Antibody Fv design against a DUF7241 domain-containing protein

The target was a DUF7241 domain-containing protein from Methylobacterium sp. WL9: MGTRNDRRHAAEICHERGWGVGTRLTGSDGFGTITIEITALGNEVMLARTVCQNGEPSAYGSDQPWRLSDRDWQTAS

The starting Fv, with heavy chain (HC) and light chain (LC) each numbered sequentially: VH: QVHLQQSGAELMKPGASVKISCKATGYDIKGGYMEWVKQRPGHGLEWLGEILPSSGSTHYNEKFKGKATFTTDTSSNTAYMQLSSLTSEDSAVYYCSRLFERLNVFYWGQGTSVTVSS VL: DIVMTQATPSIPVTPGESVSISCRSNKSSPDPLALLSFYWFLQRPGQSPRLLIFRASDRASGVPDRFSGSGSGTAFTLRISRVEAADVGIYFCLQRLQEPYTFGAGTKLELK

Co-folded model of the target and the binder:
Amino acid sequence: MGTRNDRRHAAEICHERGWGVGTRLTGSDGFGTITIEITALGNEVMLARTVCQNGEPSAYGSDQPWRLSDRDWQTAS
Amino acid sequence: QVHLQQSGAELMKPGASVKISCKATGYDIKGGYMEWVKQRPGHGLEWLGEILPSSGSTHYNEKFKGKATFTTDTSSNTAYMQLSSLTSEDSAVYYCSRLFERLNVFYWGQGTSVTVSS
Amino acid sequence: DIVMTQATPSIPVTPGESVSISCRSNKSSPDPLALLSFYWFLQRPGQSPRLLIFRASDRASGVPDRFSGSGSGTAFTLRISRVEAADVGIYFCLQRLQEPYTFGAGTKLELK
Repeated sequence: MGTRNDRRHAAEICHERGWGVGTRLTGSDGFGTITIEITALGNEVMLARTVCQNGEPSAYGSDQPWRLSDRDWQTAS
Repeated sequence: QVHLQQSGAELMKPGASVKISCKATGYDIKGGYMEWVKQRPGHGLEWLGEILPSSGSTHYNEKFKGKATFTTDTSSNTAYMQLSSLTSEDSAVYYCSRLFERLNVFYWGQGTSVTVSS
Repeated sequence: DIVMTQATPSIPVTPGESVSISCRSNKSSPDPLALLSFYWFLQRPGQSPRLLIFRASDRASGVPDRFSGSGSGTAFTLRISRVEAADVGIYFCLQRLQEPYTFGAGTKLELK
């Protein structure tokens, strides 16, 4: 079904799935597995920072907007 | 090192179709959207849309729906864009690009010039 | 669609001068985070675009600190202090808040 009209903002996806600030999500960015942590939610924009890459803790700079509409983001502990 | 290598320049006749390739090295294209951008002299940059190779899901700018078609071949780590029913308005440089949110980096292909002449 | 307007198509500069480039959105968002979906790019002659600023004000890796971005409401500014010859090219703003993502028409920086 993945239609051209199914384009929710990241924050809308978060509200639909019950994800909030502090929720961690695991997915892939083409270099392997990453885990992001939601740091802010508006009506449309969700900010997150990367906290893990390929199982190793990571500290990156400022958080930033992320897309969530695309795939297999899974909640993580 | 992430690199996006596009196919070479194309000289085309009106009414034809052309398919542009964008081969990625240094990462797996299944890991996020590949985007396509058009640049005409004097018109700046126009976002054509994007494809998620892992699912085949596409988002098209409505202005270019029916003109551009995105596909991928994940086994060759390559994205494609086909332009159909070419007119002089399709003469442009076309880029593939990828935003890596984790890295705060946009990678861009080198651009593919398409020239449509009668 | 969100329209990003760069009202000034070209700015001639002398090396060492400071310059500001403006970009304005035709739509506001009630989301206080919306400005963080705003970017600046430089395209030097014969090259692909290069990211300069993300989140309206954060410099991308390798971008000198003489480049700075700011934004409020619908108005966004890129400031370049002490312009150098390598800064010539076309500067584009981009919004990624709402599809279709849209660029400003560009502002060309040229040496006098």

All structures and binding outcomes here are computed predictions, and none came from an assay.

Trial 1 made the replacement LC Gln98Leu in CDR-L3, where the glutamine only grazed target His9. The predicted complex was about as tight as that of the parent, at this point the starting design. Leucine rested against His9, but this small added contact apparently counted for little, and Gln98 was kept.

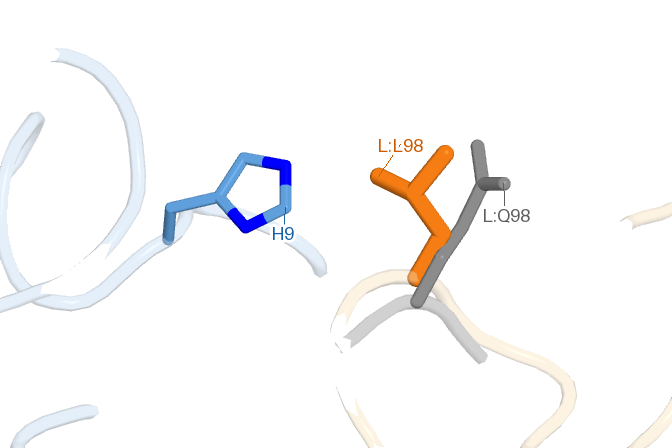
LC Gln98Leu beside target His9, with the old side chain in gray, the new one in orange and the target in blue. In every panel, a dashed line is a polar contact in that particular model; the text counts only contacts that most of the models share.

Trial 2 tested LC Arg55Tyr in CDR-L2. The arginine formed a salt bridge with target Asp63, hydrogen-bonded to its backbone and lay along Gln64 and Pro65. Binding was predicted to go down. Tyrosine hydrogen-bonded to target Gln64 and still touched Pro65, but lost hold of Asp63. A neutral ring probably could not make up for the charge pair, and Arg55 stayed.

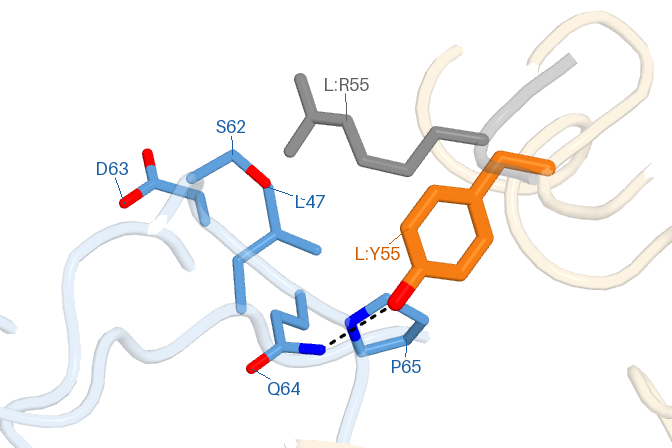
LC Arg55Tyr with target Asp63, Gln64 and Pro65.

Trial 3 tested HC Tyr27Arg in CDR-H1, where the tyrosine lay against target Gly30 and Phe31. Against the parent, the variant was computed to bind more weakly, and it was dropped. Arginine found no lasting partner, HC Val2 lost target Phe31, and HC Asp28 lost its backbone hydrogen bond to target Gly30. The ring seemed both to cover a nonpolar patch and to hold its neighbors in place.

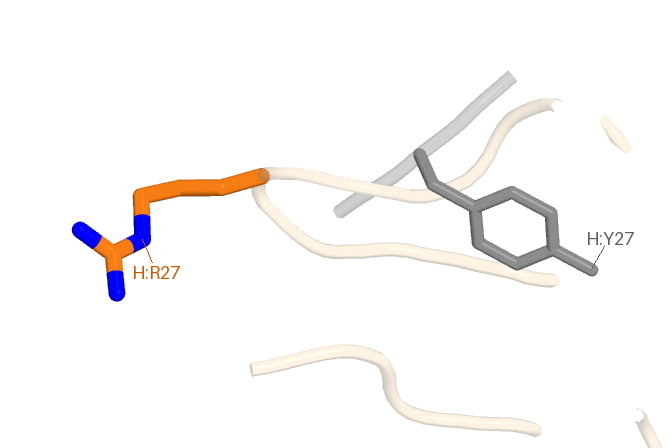
HC Tyr27Arg, with the old binder laid onto the new pose and no target residue close enough to draw.

Trial 4 combined HC Gly32Tyr + HC Thr58Glu + LC Ser29Lys. Gly32 in CDR-H1 brushed target Arg71, Thr58 in CDR-H2 had no stable contact, and Ser29 in CDR-L1 hydrogen-bonded to target Glu44. The predicted change in binding was a decrease, so none was kept. Tyr32 leaned on Arg71, while Glu58 and Lys29 engaged nothing, although LC Lys27 paired with Glu44. HC Tyr33, Leu52 and Arg102 lost contacts with target Arg67, Asp70 and Trp66, respectively. The heavy-chain loops may have been displaced, but no single replacement could be blamed.

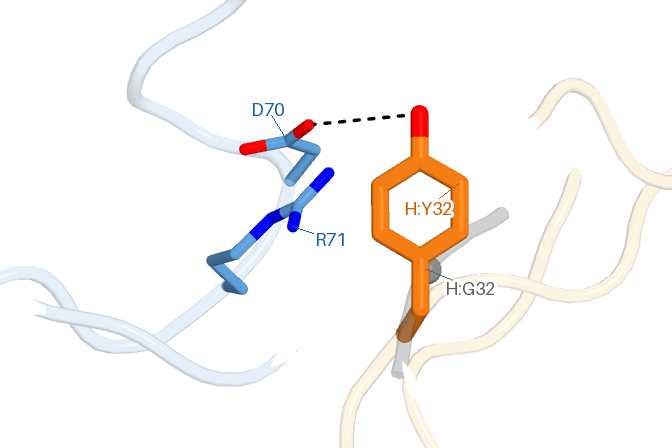
HC Gly32Tyr with target Asp70 and Arg71.

Trial 5 tested HC Asp28Ser in CDR-H1. The aspartate sat against target Gly30, and their backbones shared a hydrogen bond. By the model's reckoning, the variant bound about as well as the parent. Serine preserved both interactions, suggesting that the main chain did the work here and the charge was dispensable. The parent was unchanged.

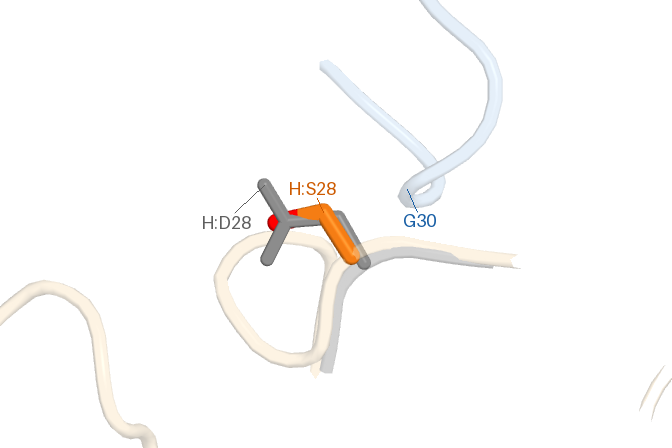
HC Asp28Ser with target Gly30.

Trial 6 combined HC Leu99Tyr + LC Pro30Asn + LC Asp58Glu. Leu99 in CDR-H3 had no regular partner, while Pro30 in CDR-L1 and Asp58 in CDR-L2 only skimmed target Asn43 and Ser62, respectively. The modelled complex was tighter than the parent's, and all three were carried forward. Tyr99 hydrogen-bonded to target Gln64, and LC Leu36 gained contact with target Pro65. Neither Asn30 nor Glu58 held on to the target. The reach of the tyrosine hydroxyl was a plausible explanation, but that replacement was never tested alone.

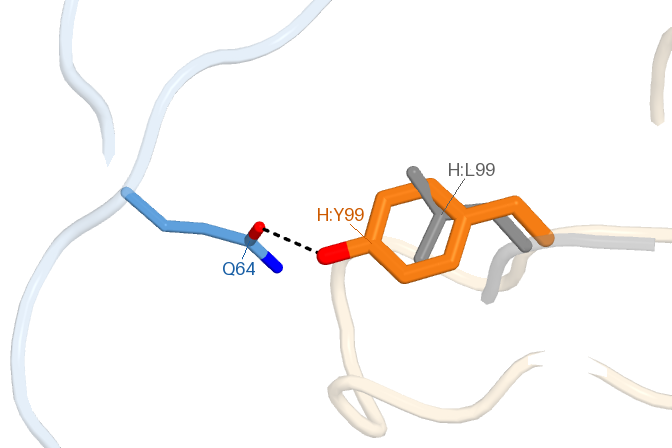
HC Leu99Tyr with target Gln64.

Trial 7 combined HC Glu101Asp + LC Ser29Ile + LC Leu97Arg. Glu101 in CDR-H3 lay against target Gln64 and Trp66, with a backbone hydrogen bond to Gln64. Ser29 bonded to target Glu44, and Leu97 in CDR-L3 touched Glu44 and bonded through its backbone to target His9. Binding was predicted to fall sharply, and the set was discarded. The shorter Asp101 kept the backbone bond but no longer nestled against Gln64, Ile29 made no contact, and Arg97 traded the leucine's contacts for a salt bridge with Glu44. HC Tyr99 also lost its bond to target Gln64, and LC Asp31 let go of target Gly42 and Asn43. These scattered losses probably outweighed the new charge pair.

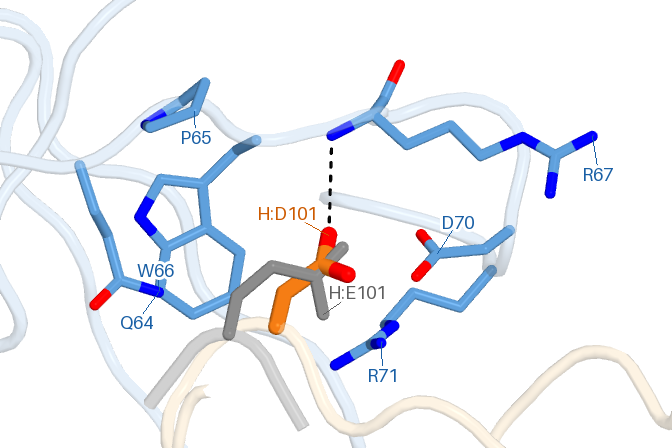
HC Glu101Asp with target Gln64, Trp66 and Asp70.

Trial 8 combined HC Glu101Arg + HC Leu103Ile + LC Ser29Asp. Besides touching target Gln64 and Trp66, Glu101 sat near the like-charged Asp70. Leu103 in CDR-H3 was in faint contact with target Phe31, and Ser29 bonded to target Glu44. Compared with the parent, predicted binding was weaker, and nothing was retained. Arg101 added a bond to the target Pro65 backbone but lay against Arg67, so reversing the charge may have swapped one repulsion for another. Ile103 and Asp29 had no lasting contacts. As with lysine and isoleucine at LC 29, the serine's hydrogen bond disappeared, though its cost could not be separated from the other changes.

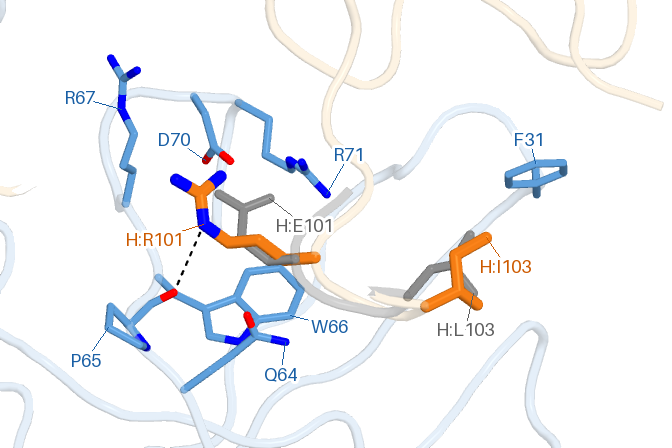
HC Glu101Arg + HC Leu103Ile with target Phe31, Gln64, Pro65, Trp66, Arg67 and Asp70.

Trial 9 tested HC Phe100Tyr in CDR-H3, where the phenylalanine rested on target Phe31. The computed change in binding was an increase, and the variant became the parent. Tyrosine kept the ring contact and added hydrogen bonds to target Asp29 and Gln53. Next to it, HC Arg102 gave up its salt bridge with Asp29 and its contact with target Trp66, and met Ile34. The hydroxyl likely helped by satisfying polar groups at the edge of an aromatic patch.

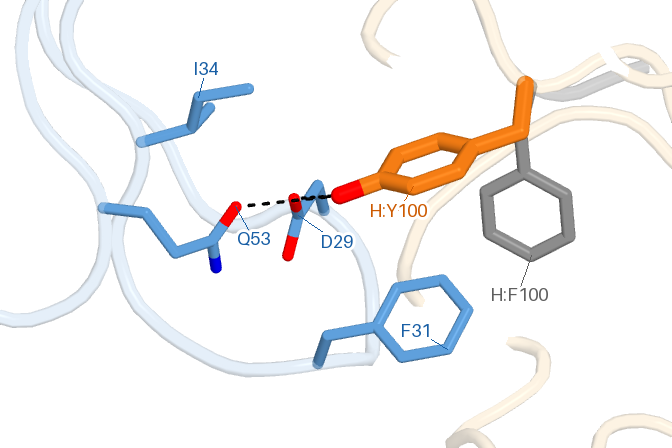
HC Phe100Tyr with target Asp29, Phe31, Ile34 and Gln53.

Trial 10 tested HC Tyr100Ile, replacing the residue that touched target Phe31 and bonded to Asp29 and Gln53. The model rated this variant a weaker binder than the parent. Isoleucine still reached Phe31 but could form neither hydrogen bond, and HC Arg102 returned to Asp29. Like phenylalanine, it offered only nonpolar contact, which supported the case for the hydroxyl. Tyr100 stayed.

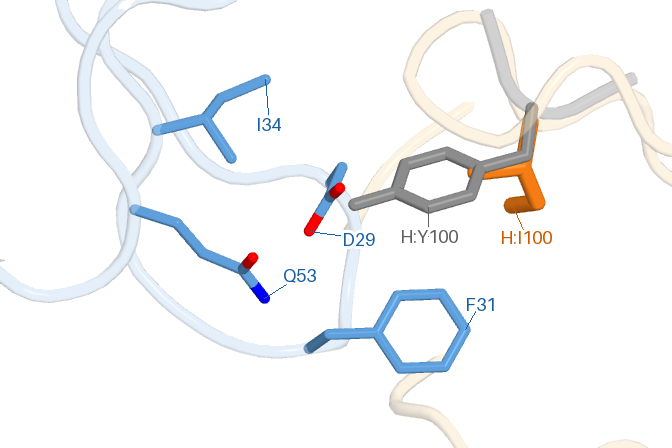
HC Tyr100Ile with target Asp29, Phe31, Ile34 and Gln53.

Trial 11 tested LC Tyr101Trp in CDR-L3, where the tyrosine hydrogen-bonded to target Arg67. The predicted complex was about as tight as the parent's. Tryptophan lay against Arg67 without that bond, and HC Glu35 picked up a salt bridge with the same arginine. The exchange seemed to be an even one, and Tyr101 was kept.

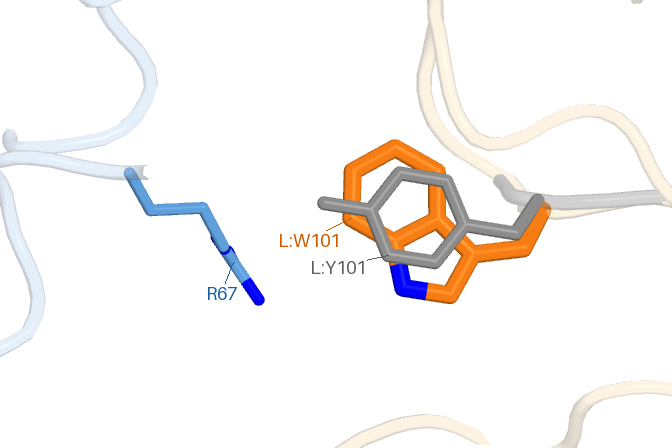
LC Tyr101Trp with target Arg67.

Trial 12 tested HC Arg102Ser in CDR-H3. The arginine stretched across target Ile34, Thr50 and Gln53 and hydrogen-bonded to Gln53. Binding was predicted to stay roughly flat, leaving the parent in place. Serine made only a hydrogen bond to target Thr50. The contacts did not explain why so much side chain could be removed at so little cost.

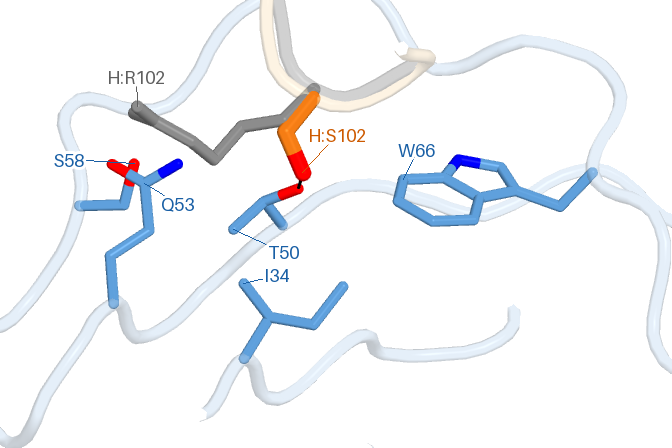
HC Arg102Ser with target Ile34, Thr50 and Gln53.

Trial 13 tested HC Gly26Leu in CDR-H1, where the glycine came just within reach of target Phe31. The variant and the parent were about equivalent in predicted binding. Leucine was no better engaged with Phe31, so the added bulk probably lay outside the interface. It was not adopted.

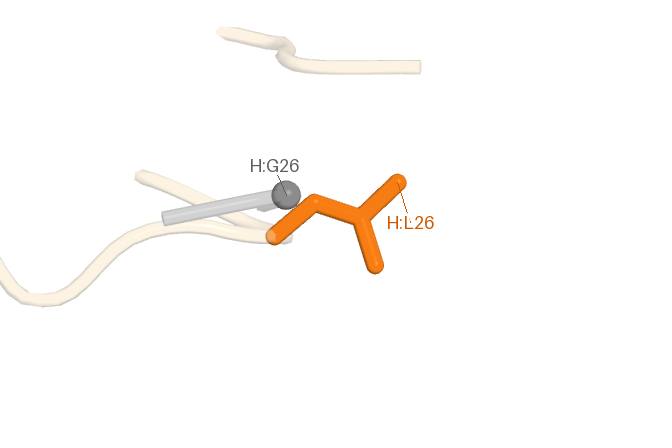
HC Gly26Leu, with no target residue near enough to be drawn.

Trial 14 tested LC Leu36Ile in CDR-L1, where the leucine sat against target Leu47 and Pro65. The modelled effect on binding was a decrease, and Leu36 stayed. Isoleucine touched the same residues, so the local contacts gave no explanation. Elsewhere, HC Tyr99 and Tyr33 lost hydrogen bonds to target Gln64 and Ser69. Branching closer to the backbone may have shifted the way the Fv sat on the target.

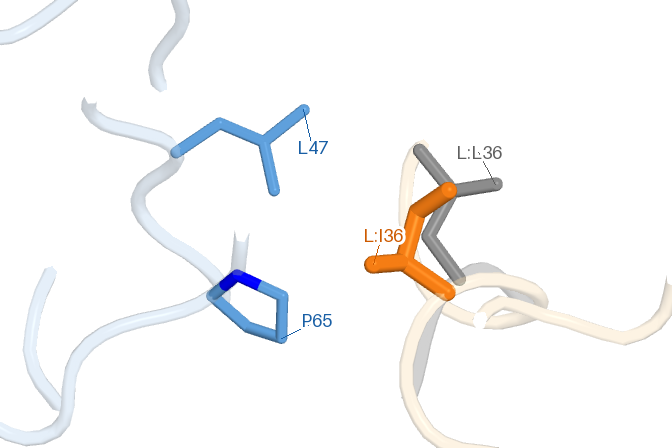
LC Leu36Ile with target Leu47 and Pro65.

Trial 15 tested HC Ser57Glu in CDR-H2. The serine touched target Arg4 and hydrogen-bonded to its backbone. According to the model, the variant was about as good a binder as the parent. Glutamate formed no salt bridge with Arg4, instead touching target Asn5 and bonding to the Asp6 backbone, which HC His59 released. One backbone bond apparently stood in for another, and Ser57 was retained.

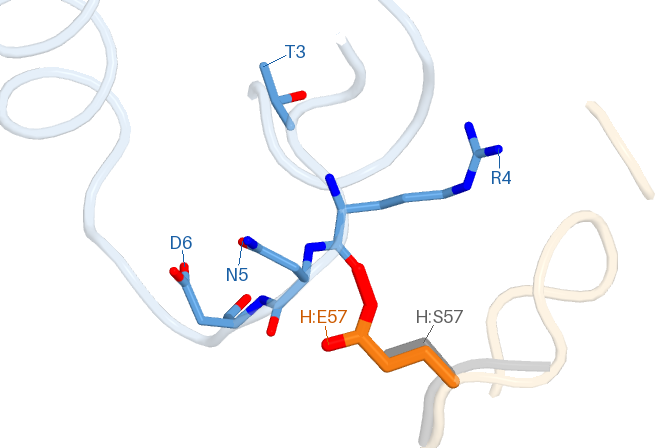
HC Ser57Glu with target Arg4, Asn5 and Asp6.

Trial 16 tested HC Tyr33His in CDR-H1. The tyrosine lay against target Arg67 and Asp70 and hydrogen-bonded to Ser69. The predicted complex was tighter than the parent's, and the replacement was kept. Histidine hydrogen-bonded to target Arg7 and Asp70, with its backbone also bonding to Asp70. HC Glu50 gained a salt bridge with target Arg7, and HC Leu52 and Ser55 reached target Arg4 and Asn5, although LC Glu99 lost its pairing with target Arg67. A smaller ring that can both donate and accept hydrogen bonds probably suited this pocket of mixed charge and let the target's N-terminal segment settle closer.

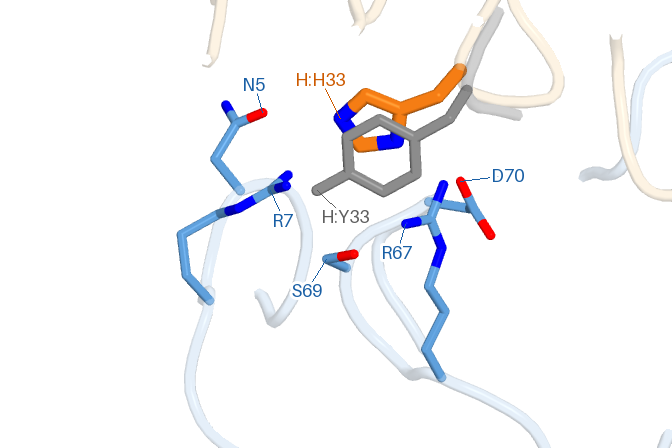
HC Tyr33His with target Asn5, Arg7, Arg67, Ser69 and Asp70.

The best design overall came from trial 16 and carried HC Tyr33His + HC Leu99Tyr + HC Phe100Tyr + LC Pro30Asn + LC Asp58Glu. It was predicted to bind far better than the starting Fv, with a confidently modelled interface.

Its sequence was: VH: QVHLQQSGAELMKPGASVKISCKATGYDIKGGHMEWVKQRPGHGLEWLGEILPSSGSTHYNEKFKGKATFTTDTSSNTAYMQLSSLTSEDSAVYYCSRYYERLNVFYWGQGTSVTVSS VL: DIVMTQATPSIPVTPGESVSISCRSNKSSNDPLALLSFYWFLQRPGQSPRLLIFRASERASGVPDRFSGSGSGTAFTLRISRVEAADVGIYFCLQRLQEPYTFGAGTKLELK

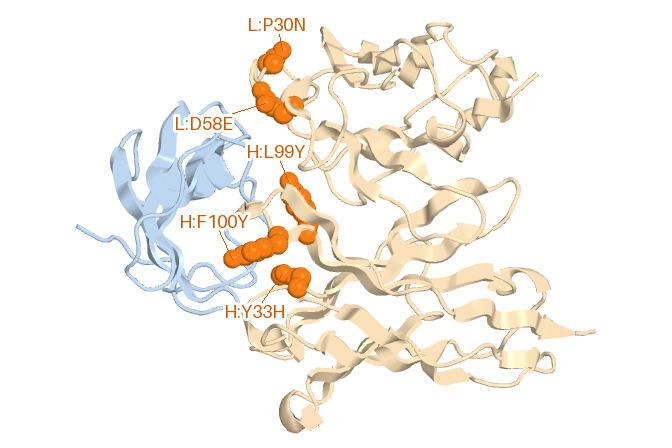
The whole final complex, with the target in pale blue, the binder in pale orange and the side chains that differ from the start as orange spheres.

For this target, the predictions favored rings that also carry polar groups. Tyrosine at HC 27 and HC 100 covered target Phe31, with the latter also bonding to Asp29 and Gln53, and histidine at HC 33 linked target Arg7 and Asp70. Tyrosine at HC 99 reached target Gln64, though its benefit was seen only in combination. The favored design also had arginine at LC 55 for target Asp63, glutamates at HC 50 and LC 99 facing the basic patch of target Arg7 and Arg67, and leucines at LC 33 and LC 36 over target Leu47. LC Asp31 held the target backbone from Asn43 to Val45.

The predictions argued against arginine at HC 27, loss of the hydroxyl at HC 100, tyrosine at LC 55 and isoleucine at LC 36. They also leaned toward keeping LC Ser29 and HC Glu101, with less certainty because those were only changed alongside other residues. HC 26, 28, 57 and 102 and LC 98 and 101 each tolerated the replacement tried, without any predicted gain.